# Side-chain swaps in a minibinder against Truepera cytochrome c

The target was cytochrome c from Truepera sp.

Target sequence: MQLLAEEGAVILAAPPPPPPPPAEPGEVAVALPDGSAIYAAQCAACHQPAGQGIPGVFPPLAGHAPELYNVPGGREFLIKTILYGLVGPITIDGVTYNLPMPAFPQLSDAEIAAVLNYTLTAWGNEALLEADFVPLKPQEVTVLRGLELTPTDVHTLRQGLGLE

Starting binder sequence: SIEAIVAGFSPREREIFEEYKRLIDEEFDRFLAEKEEEGLSKEEIDIKLFVEYLQERYGERFLTAGDMPLPGNVFTAFMMFILEYIERYRQ

Computed backbone of the complex, before any changes:
Amino acid sequence: MQLLAEEGAVILAAPPPPPPPPAEPGEVAVALPDGSAIYAAQCAACHQPAGQGIPGVFPPLAGHAPELYNVPGGREFLIKTILYGLVGPITIDGVTYNLPMPAFPQLSDAEIAAVLNYTLTAWGNEALLEADFVPLKPQEVTVLRGLELTPTDVHTLRQGLGLE
Amino acid sequence: SIEAIVAGFSPREREIFEEYKRLIDEEFDRFLAEKEEEGLSKEEIDIKLFVEYLQERYGERFLTAGDMPLPGNVFTAFMMFILEYIERYRQ
């Protein structure tokens, strides 16, 4: 086995991983960045200020992000979409979207957790979450950033969630 | 703002963004001419119609570099550029 071999084994195993291992102890006091500010700066141009999207162009997040979160593998899918992007057609409430979703690798793990927590709880979304919702933590993003997924891999994961 | 995002671009990101701006400048005029012949008013011109026009011309690889979407900051700046272009046109 070569030192450089077999990063592909993690990618080829592609089922959503179990919840990440426990976070580093003692980090309770660290505040996340302002997720609403990150959303306004990085996301709102496409997904719109109230998360409503543009039908047939940019998918909605209001009403829909909790549906993703509530299914097995959905929490990880949301993180992977921001880290790696998404390429391929998806259908939401009978509307097809096929414009690429870009990757945002320049956002820190804390920023990604913050913007996703904002998205999941804004615009009435909080009421749609199952009662056992636990806000995303930066350590969950850290674990998933180590995967080398393509945007097409993320589309395959999306289709495996059973939402269409 | 577009300016704030572009200020943070690498040289490669700026190059990509400028090439896409030129594409939009050329294609928007053709798009408008086509829609005027079809009888559409200024108020009927929106980003959905223009994105559909571009996808028809350039196919599924529109806004990708090879198999990968454009970098997220470039993509965002480009979408903001299109939205501003349409807003200026519509008043």

Nothing was measured; all structures and effects on binding were computed predictions.

## Lys48Leu and Leu70Arg

The first variant changed the binder's Lys48, which lay in helix 3 against target Gly56 and Val57, and Leu70, a loop residue that grazed target Pro102. The pair was predicted to impair binding. Leu48 only brushed target Asn98 and Leu99, Arg70 found no stable partner, and binder Ile47 lost contact with target Phe58. Looser packing along helix 3 may explain the result, although neither swap was tested alone.

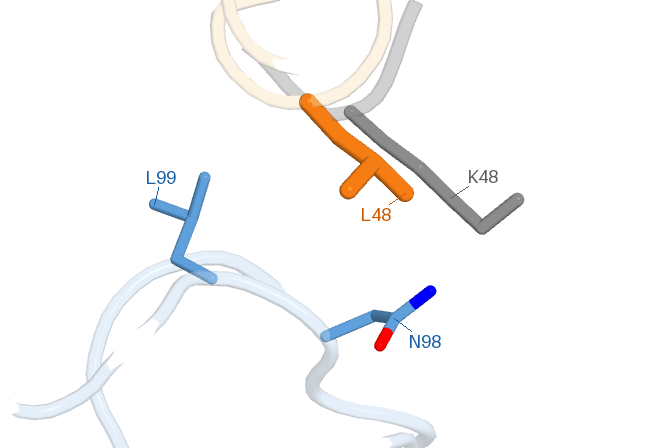
Lys48Leu near target Asn98 and Leu99, with the old binder overlaid on the new pose (old side chain gray, new one orange, target residues blue). Dashes in these pictures mark polar contacts in a single prediction; the text follows the consensus of the predictions, so the two can differ.

## Thr64Tyr

Thr64, in the binder loop between helices 3 and 4, rested on target Pro100. Tyrosine here was predicted to improve binding, and the variant became the parent sequence for further swaps. Tyr64 kept the proline contact and also reached target Val87, probably because its large ring could span both nonpolar side chains.

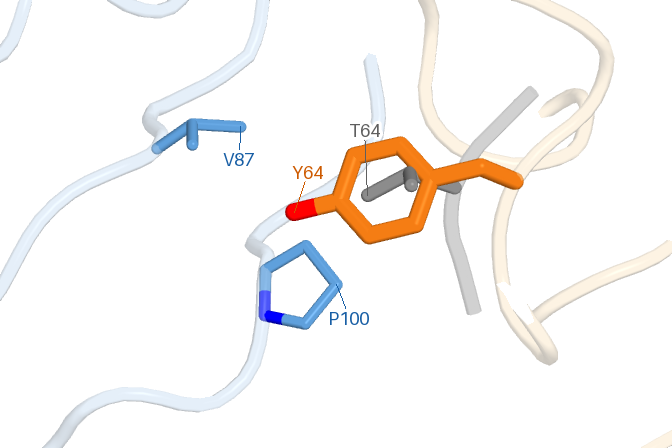
Thr64Tyr with target Val87 and Pro100.

## Gly72Leu

In binder helix 4, Gly72 formed a backbone-to-backbone hydrogen bond with target Ala103. Replacing it with leucine was predicted to impair binding severely, and the complex could not be modelled reliably. Glycine lets two backbones approach closely, and a leucine side chain probably had no room between them.

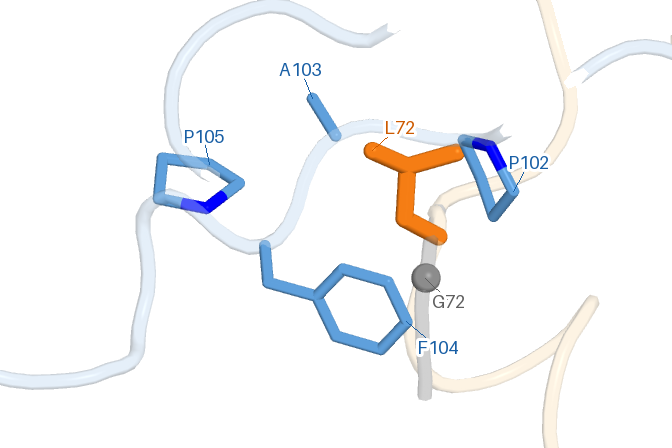
Gly72Leu overlaid on the earlier design's pose, beside target Pro102, Ala103, Phe104 and Pro105.

## Leu63Gln

Glutamine replaced Leu63, a binder loop residue that sat against target Pro100 in the parent sequence. The swap was predicted to impair binding greatly. Gln63 hardly reached Pro100, binder Met68 lost target Pro151, and binder Pro69 lost target Val87 and Pro100. These wider losses suggested that the leucine helped seat the whole loop on a nonpolar surface poorly suited to an amide.

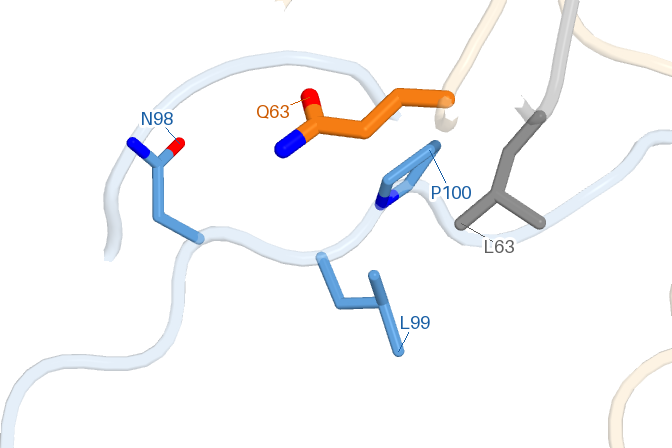
Leu63Gln with target Asn98, Leu99 and Pro100.

## Lys48Phe

Binder Lys48, then in contact with target Val57, was swapped for phenylalanine. This was predicted to impair binding sharply. No dependable bound arrangement emerged, so the cause was uncertain, but a rigid ring may not have fitted where the slender, flexible lysine had lain.

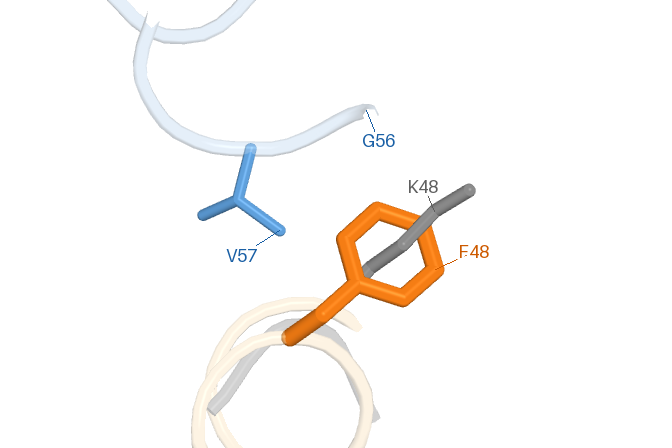
Lys48Phe overlaid on the earlier design's pose, near target Gly56 and Val57.

## Phe75Trp

From binder helix 4, Phe75 touched target Cys46, Pro100 and Pro102. Enlarging it to tryptophan was predicted to impair binding. Trp75 retained the prolines but lost Cys46, which suggested that the bulkier ring could not settle into the same space.

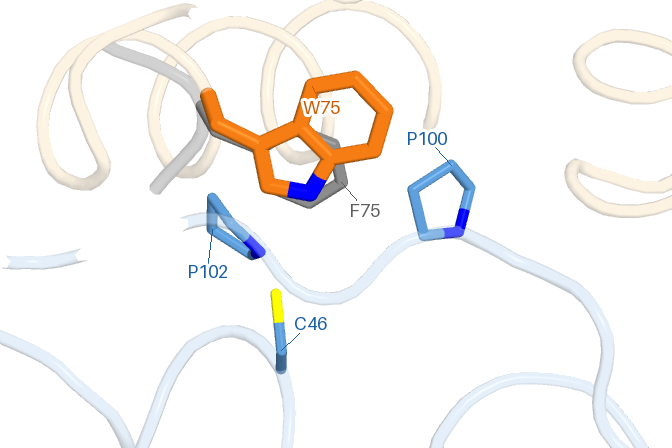
Phe75Trp among target Cys46, Pro100 and Pro102.

## Pro69Gln

Pro69 in the binder loop nestled among target Val87, Pro100, Pro102 and Pro151. Glutamine in its place was predicted to impair binding. Gln69 kept only Pro151 of those partners and hydrogen-bonded to the backbone of target Tyr84, while the binder shifted and its Met68 left Pro151. The new bond apparently did not make up for proline's compact nonpolar packing and its restraint of the loop.

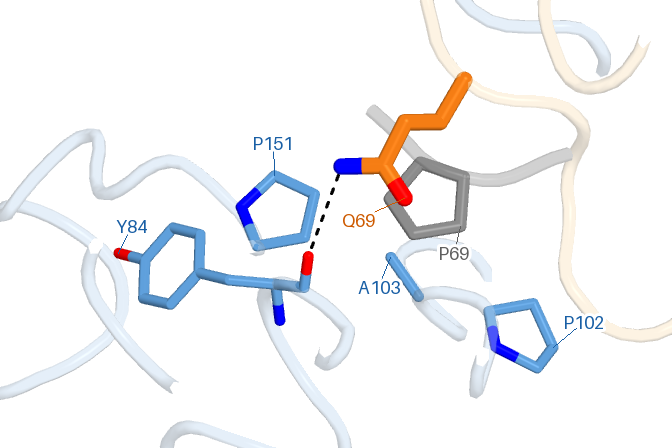
Pro69Gln with target Tyr84, Pro102, Ala103 and Pro151, the old binder overlaid on the new pose.

## Gly72Phe

This variant placed phenylalanine at binder Gly72, the backbone partner of target Ala103. The change was predicted to impair binding drastically. As with leucine, the binder could not be placed with confidence. That both an aliphatic and an aromatic side chain had this effect pointed to a lack of space.

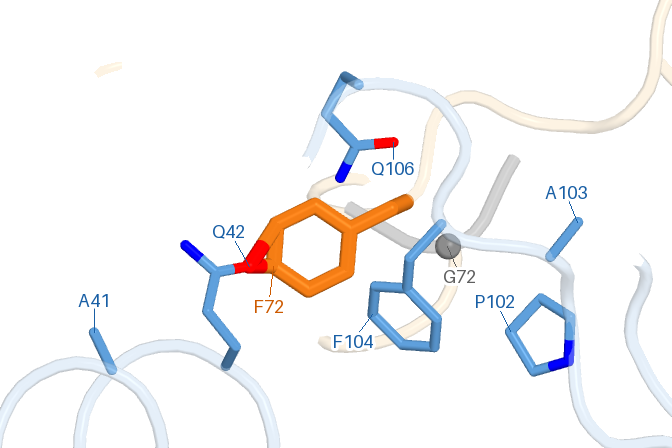
Gly72Phe with nearby target residues, including Gln42, Pro102, Ala103 and Phe104.

## Leu63Ser

Binder Leu63, lying on target Pro100, was shortened to serine. The swap was predicted to impair binding heavily. Ser63 made no lasting target contact, binder Pro69 again lost target Val87 and Pro100, and binder Met68 moved from target Pro151 to Pro100 and Pro102. Two polar residues of different lengths had now disturbed the loop similarly, consistent with leucine acting as a hydrophobic anchor.

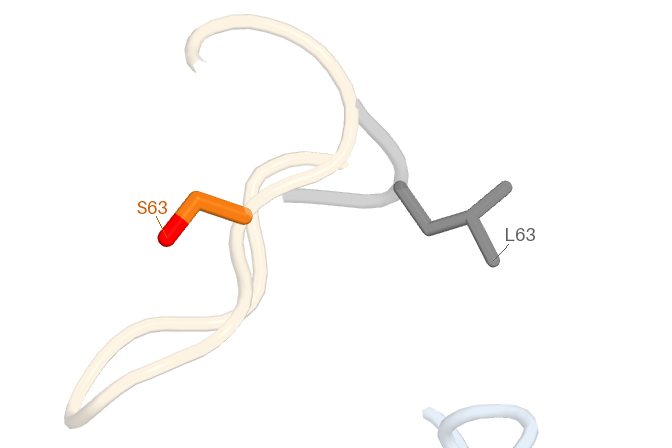
Leu63Ser, with the old binder overlaid on the new pose and no target residue near enough to draw.

## Lys48His and Val51Ala

Two swaps were combined in binder helix 3, where Lys48 met target Val57 and Val51 met target Leu99. Together they were predicted to impair binding severely. His48 only skimmed Val57, Ala51 had no consistent contact, and the binder changed position. Both shorter side chains probably fell short of their partners, but their shares of the effect could not be separated.

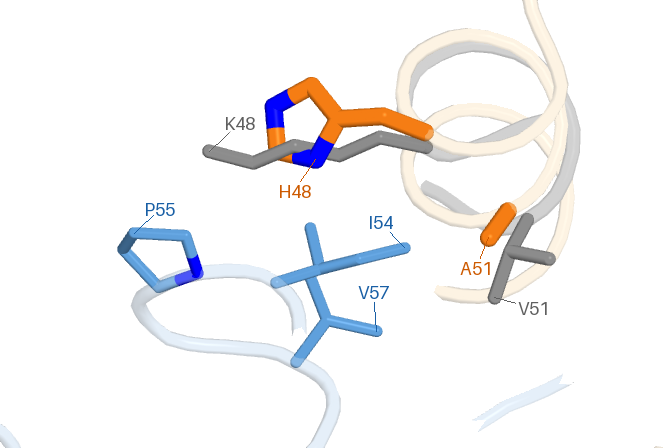
Lys48His and Val51Ala with target Ile54, Pro55 and Val57, the old binder overlaid on the new pose.

## Leu83Phe

Leu83, farther along binder helix 4, made only glancing contact with target Ala45 and Gln48. A swap to phenylalanine was predicted to improve binding and joined Tyr64 in the parent sequence. Phe83 packed against target Ile54, so the longer aromatic side chain seemed to reach a hydrophobic surface that leucine had left unused.

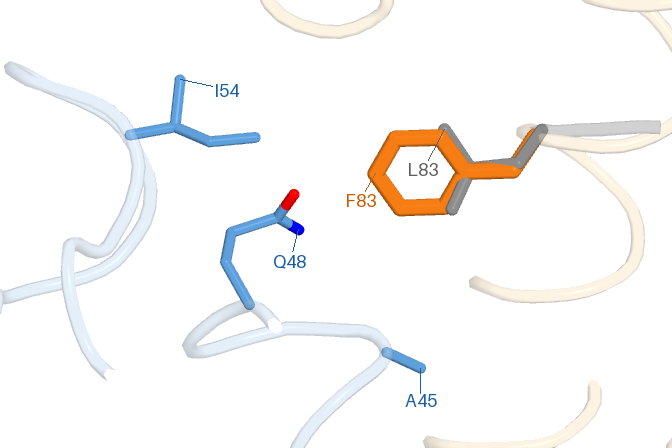
Leu83Phe with target Ala45, Gln48 and Ile54, the old binder overlaid on the new pose.

## Met79Gln

Met79 in binder helix 4 lay against target Cys46 and Phe58. Glutamine, of similar length, was predicted to impair binding greatly. Gln79 touched the same residues, so the contacts alone did not explain the result. A likely cause was the cost of burying a polar amide against nonpolar groups without a good hydrogen-bond partner.

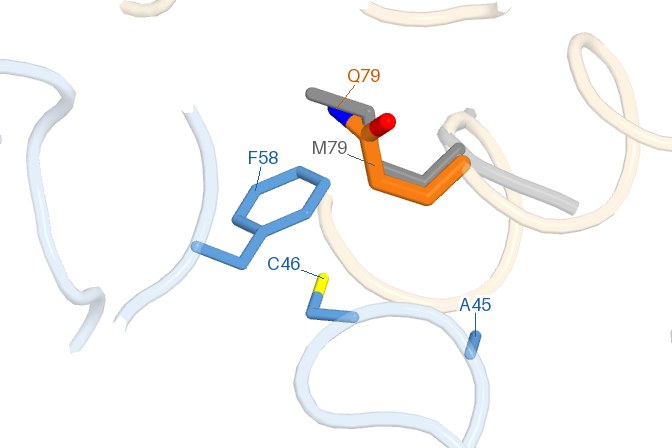
Met79Gln with target Ala45, Cys46 and Phe58.

## Ile5Arg and Ile24Leu

The next variant changed Ile5 in binder helix 1, which lightly touched target Ala41, and Ile24 in helix 2, which had no regular target contact. The combination was predicted to improve binding, and both swaps entered the parent sequence. Arg5 hydrogen-bonded to the backbone of Ala41, Leu24 stayed off the interface, and binder Thr76 lost its hydrogen bond to the backbone of target Gln42. Arginine's long reach and hydrogen-bond donors offered a plausible explanation, though Leu24 could have contributed through the binder's own fold.

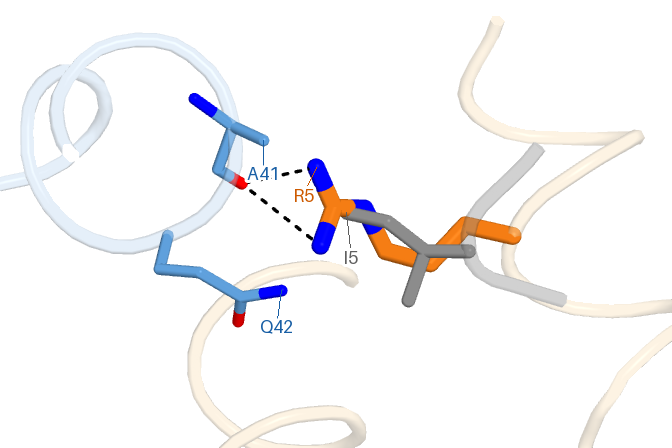
Ile5Arg with target Ala41 and Gln42.

## Leu63Val

Valine was tried at binder Leu63, which still contacted target Pro100. It was predicted to impair binding. Val63 kept that contact, but the binder shifted: its Phe62 and Phe75 gained target Leu99, while its Tyr64 lost target Val87 and its Pro69 lost target Pro102. Nonpolar character alone seemed insufficient, with leucine's length and shape probably helping to align the loop.

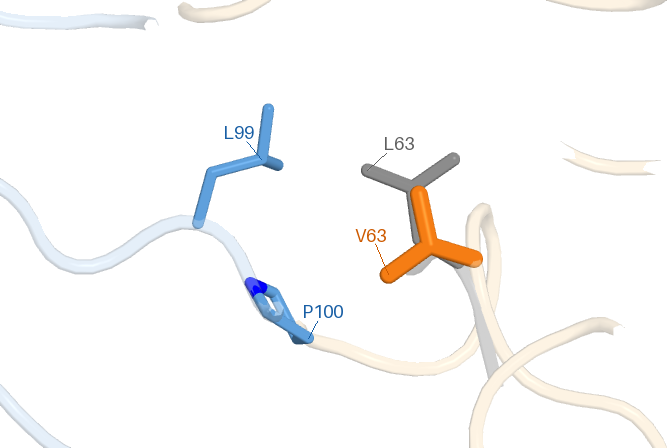
Leu63Val with target Leu99 and Pro100.

## Tyr58Glu and Met79Ile

These swaps replaced binder Tyr58, a helix 3 residue without a persistent target contact, and binder Met79, which touched target Cys46 and Phe58. Jointly they were predicted to improve binding, and both were carried into the parent sequence. Ile79 kept methionine's partners, and Glu58 did not engage the target. Binder Leu63 gained target Leu99, while target Phe58 gained contact with binder Phe75 and lost it with binder Ile47 and Phe83. Unlike glutamine, isoleucine preserved the nonpolar character of position 79 and may have adjusted the nearby packing, but neither swap could be credited alone.

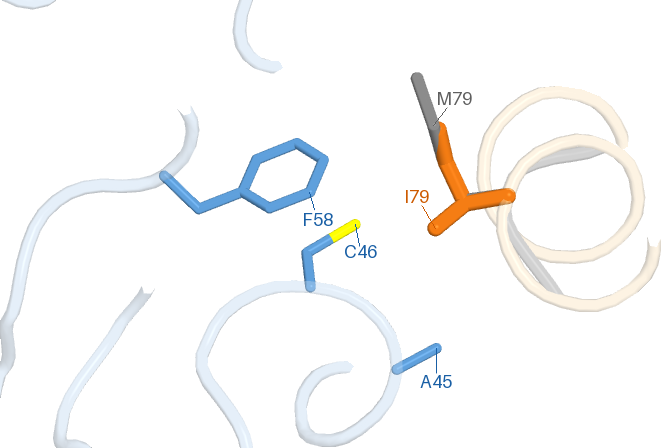
Met79Ile with target Ala45, Cys46 and Phe58.

## Phe75Glu

Glutamate replaced binder Phe75, which by then touched target Cys46, Phe58, Pro100 and Pro102. This swap was predicted to impair binding sharply. Glu75 retained only a marginal contact with Pro100, and the binder moved. Its Ile47 gained target Val57, but its Lys48, Leu63 and Met68 lost target Val57, Leu99 and Pro151, respectively. Exchanging a central ring for a charge probably removed packing and made this nonpolar patch costly to bury.

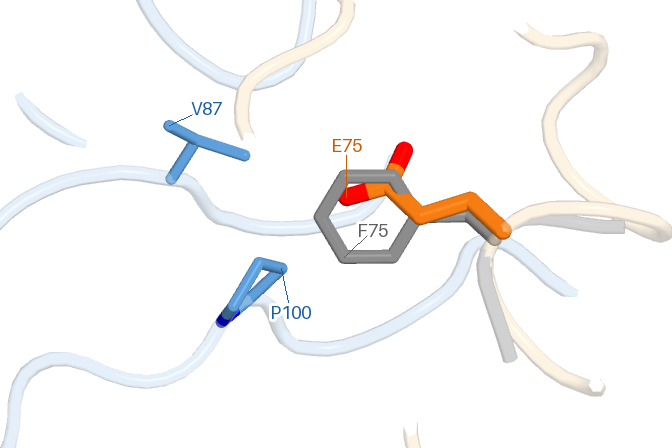
Phe75Glu with target Val87 and Pro100, the old binder overlaid on the new pose.

## Final design and the target's preferences

The best design carried Ile5Arg, Ile24Leu, Tyr58Glu, Thr64Tyr, Met79Ile and Leu83Phe. Together these swaps were predicted to improve binding greatly over the starting sequence, and the interface was modelled with confidence.

Final binder sequence: SIEARVAGFSPREREIFEEYKRLLDEEFDRFLAEKEEEGLSKEEIDIKLFVEYLQEREGERFLYAGDMPLPGNVFTAFIMFIFEYIERYRQ

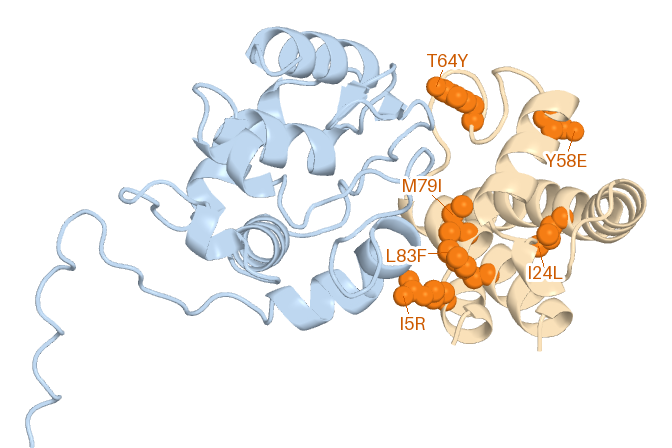
The final complex, with the target pale blue, the binder pale orange and side chains that differ from the start as orange spheres.

The predictions favored a largely nonpolar interface carried by binder helix 4 and the loop before it. On the helix, they favored phenylalanine at 75 to bridge target Cys46, Phe58, Pro100 and Pro102, a hydrophobic residue such as isoleucine at 79, and phenylalanine at 83 to reach target Ile54. In the loop, they favored leucine at 63, tyrosine at 64 and proline at 69, which together covered target Val87, Leu99, Pro100, Pro102 and Pro151.

Around this core, the preferred design kept glycine at 72 for the backbone bond to target Ala103, and Lys48 and Val51 against target Val57 and Leu99. Binder Arg5 added a bond to the backbone of target Ala41, although its benefit was not isolated. Binder Met68 and Met80 also touched the target but were never varied.

The predictions argued against bulk at binder position 72, polar residues at 63, 69 and 79, the shorter valine at 63, tryptophan or a negative charge at 75, and phenylalanine at 48. Larger rings were favored where they reached unused nonpolar surface, at 64 and 83, and disfavored where the fit already appeared close.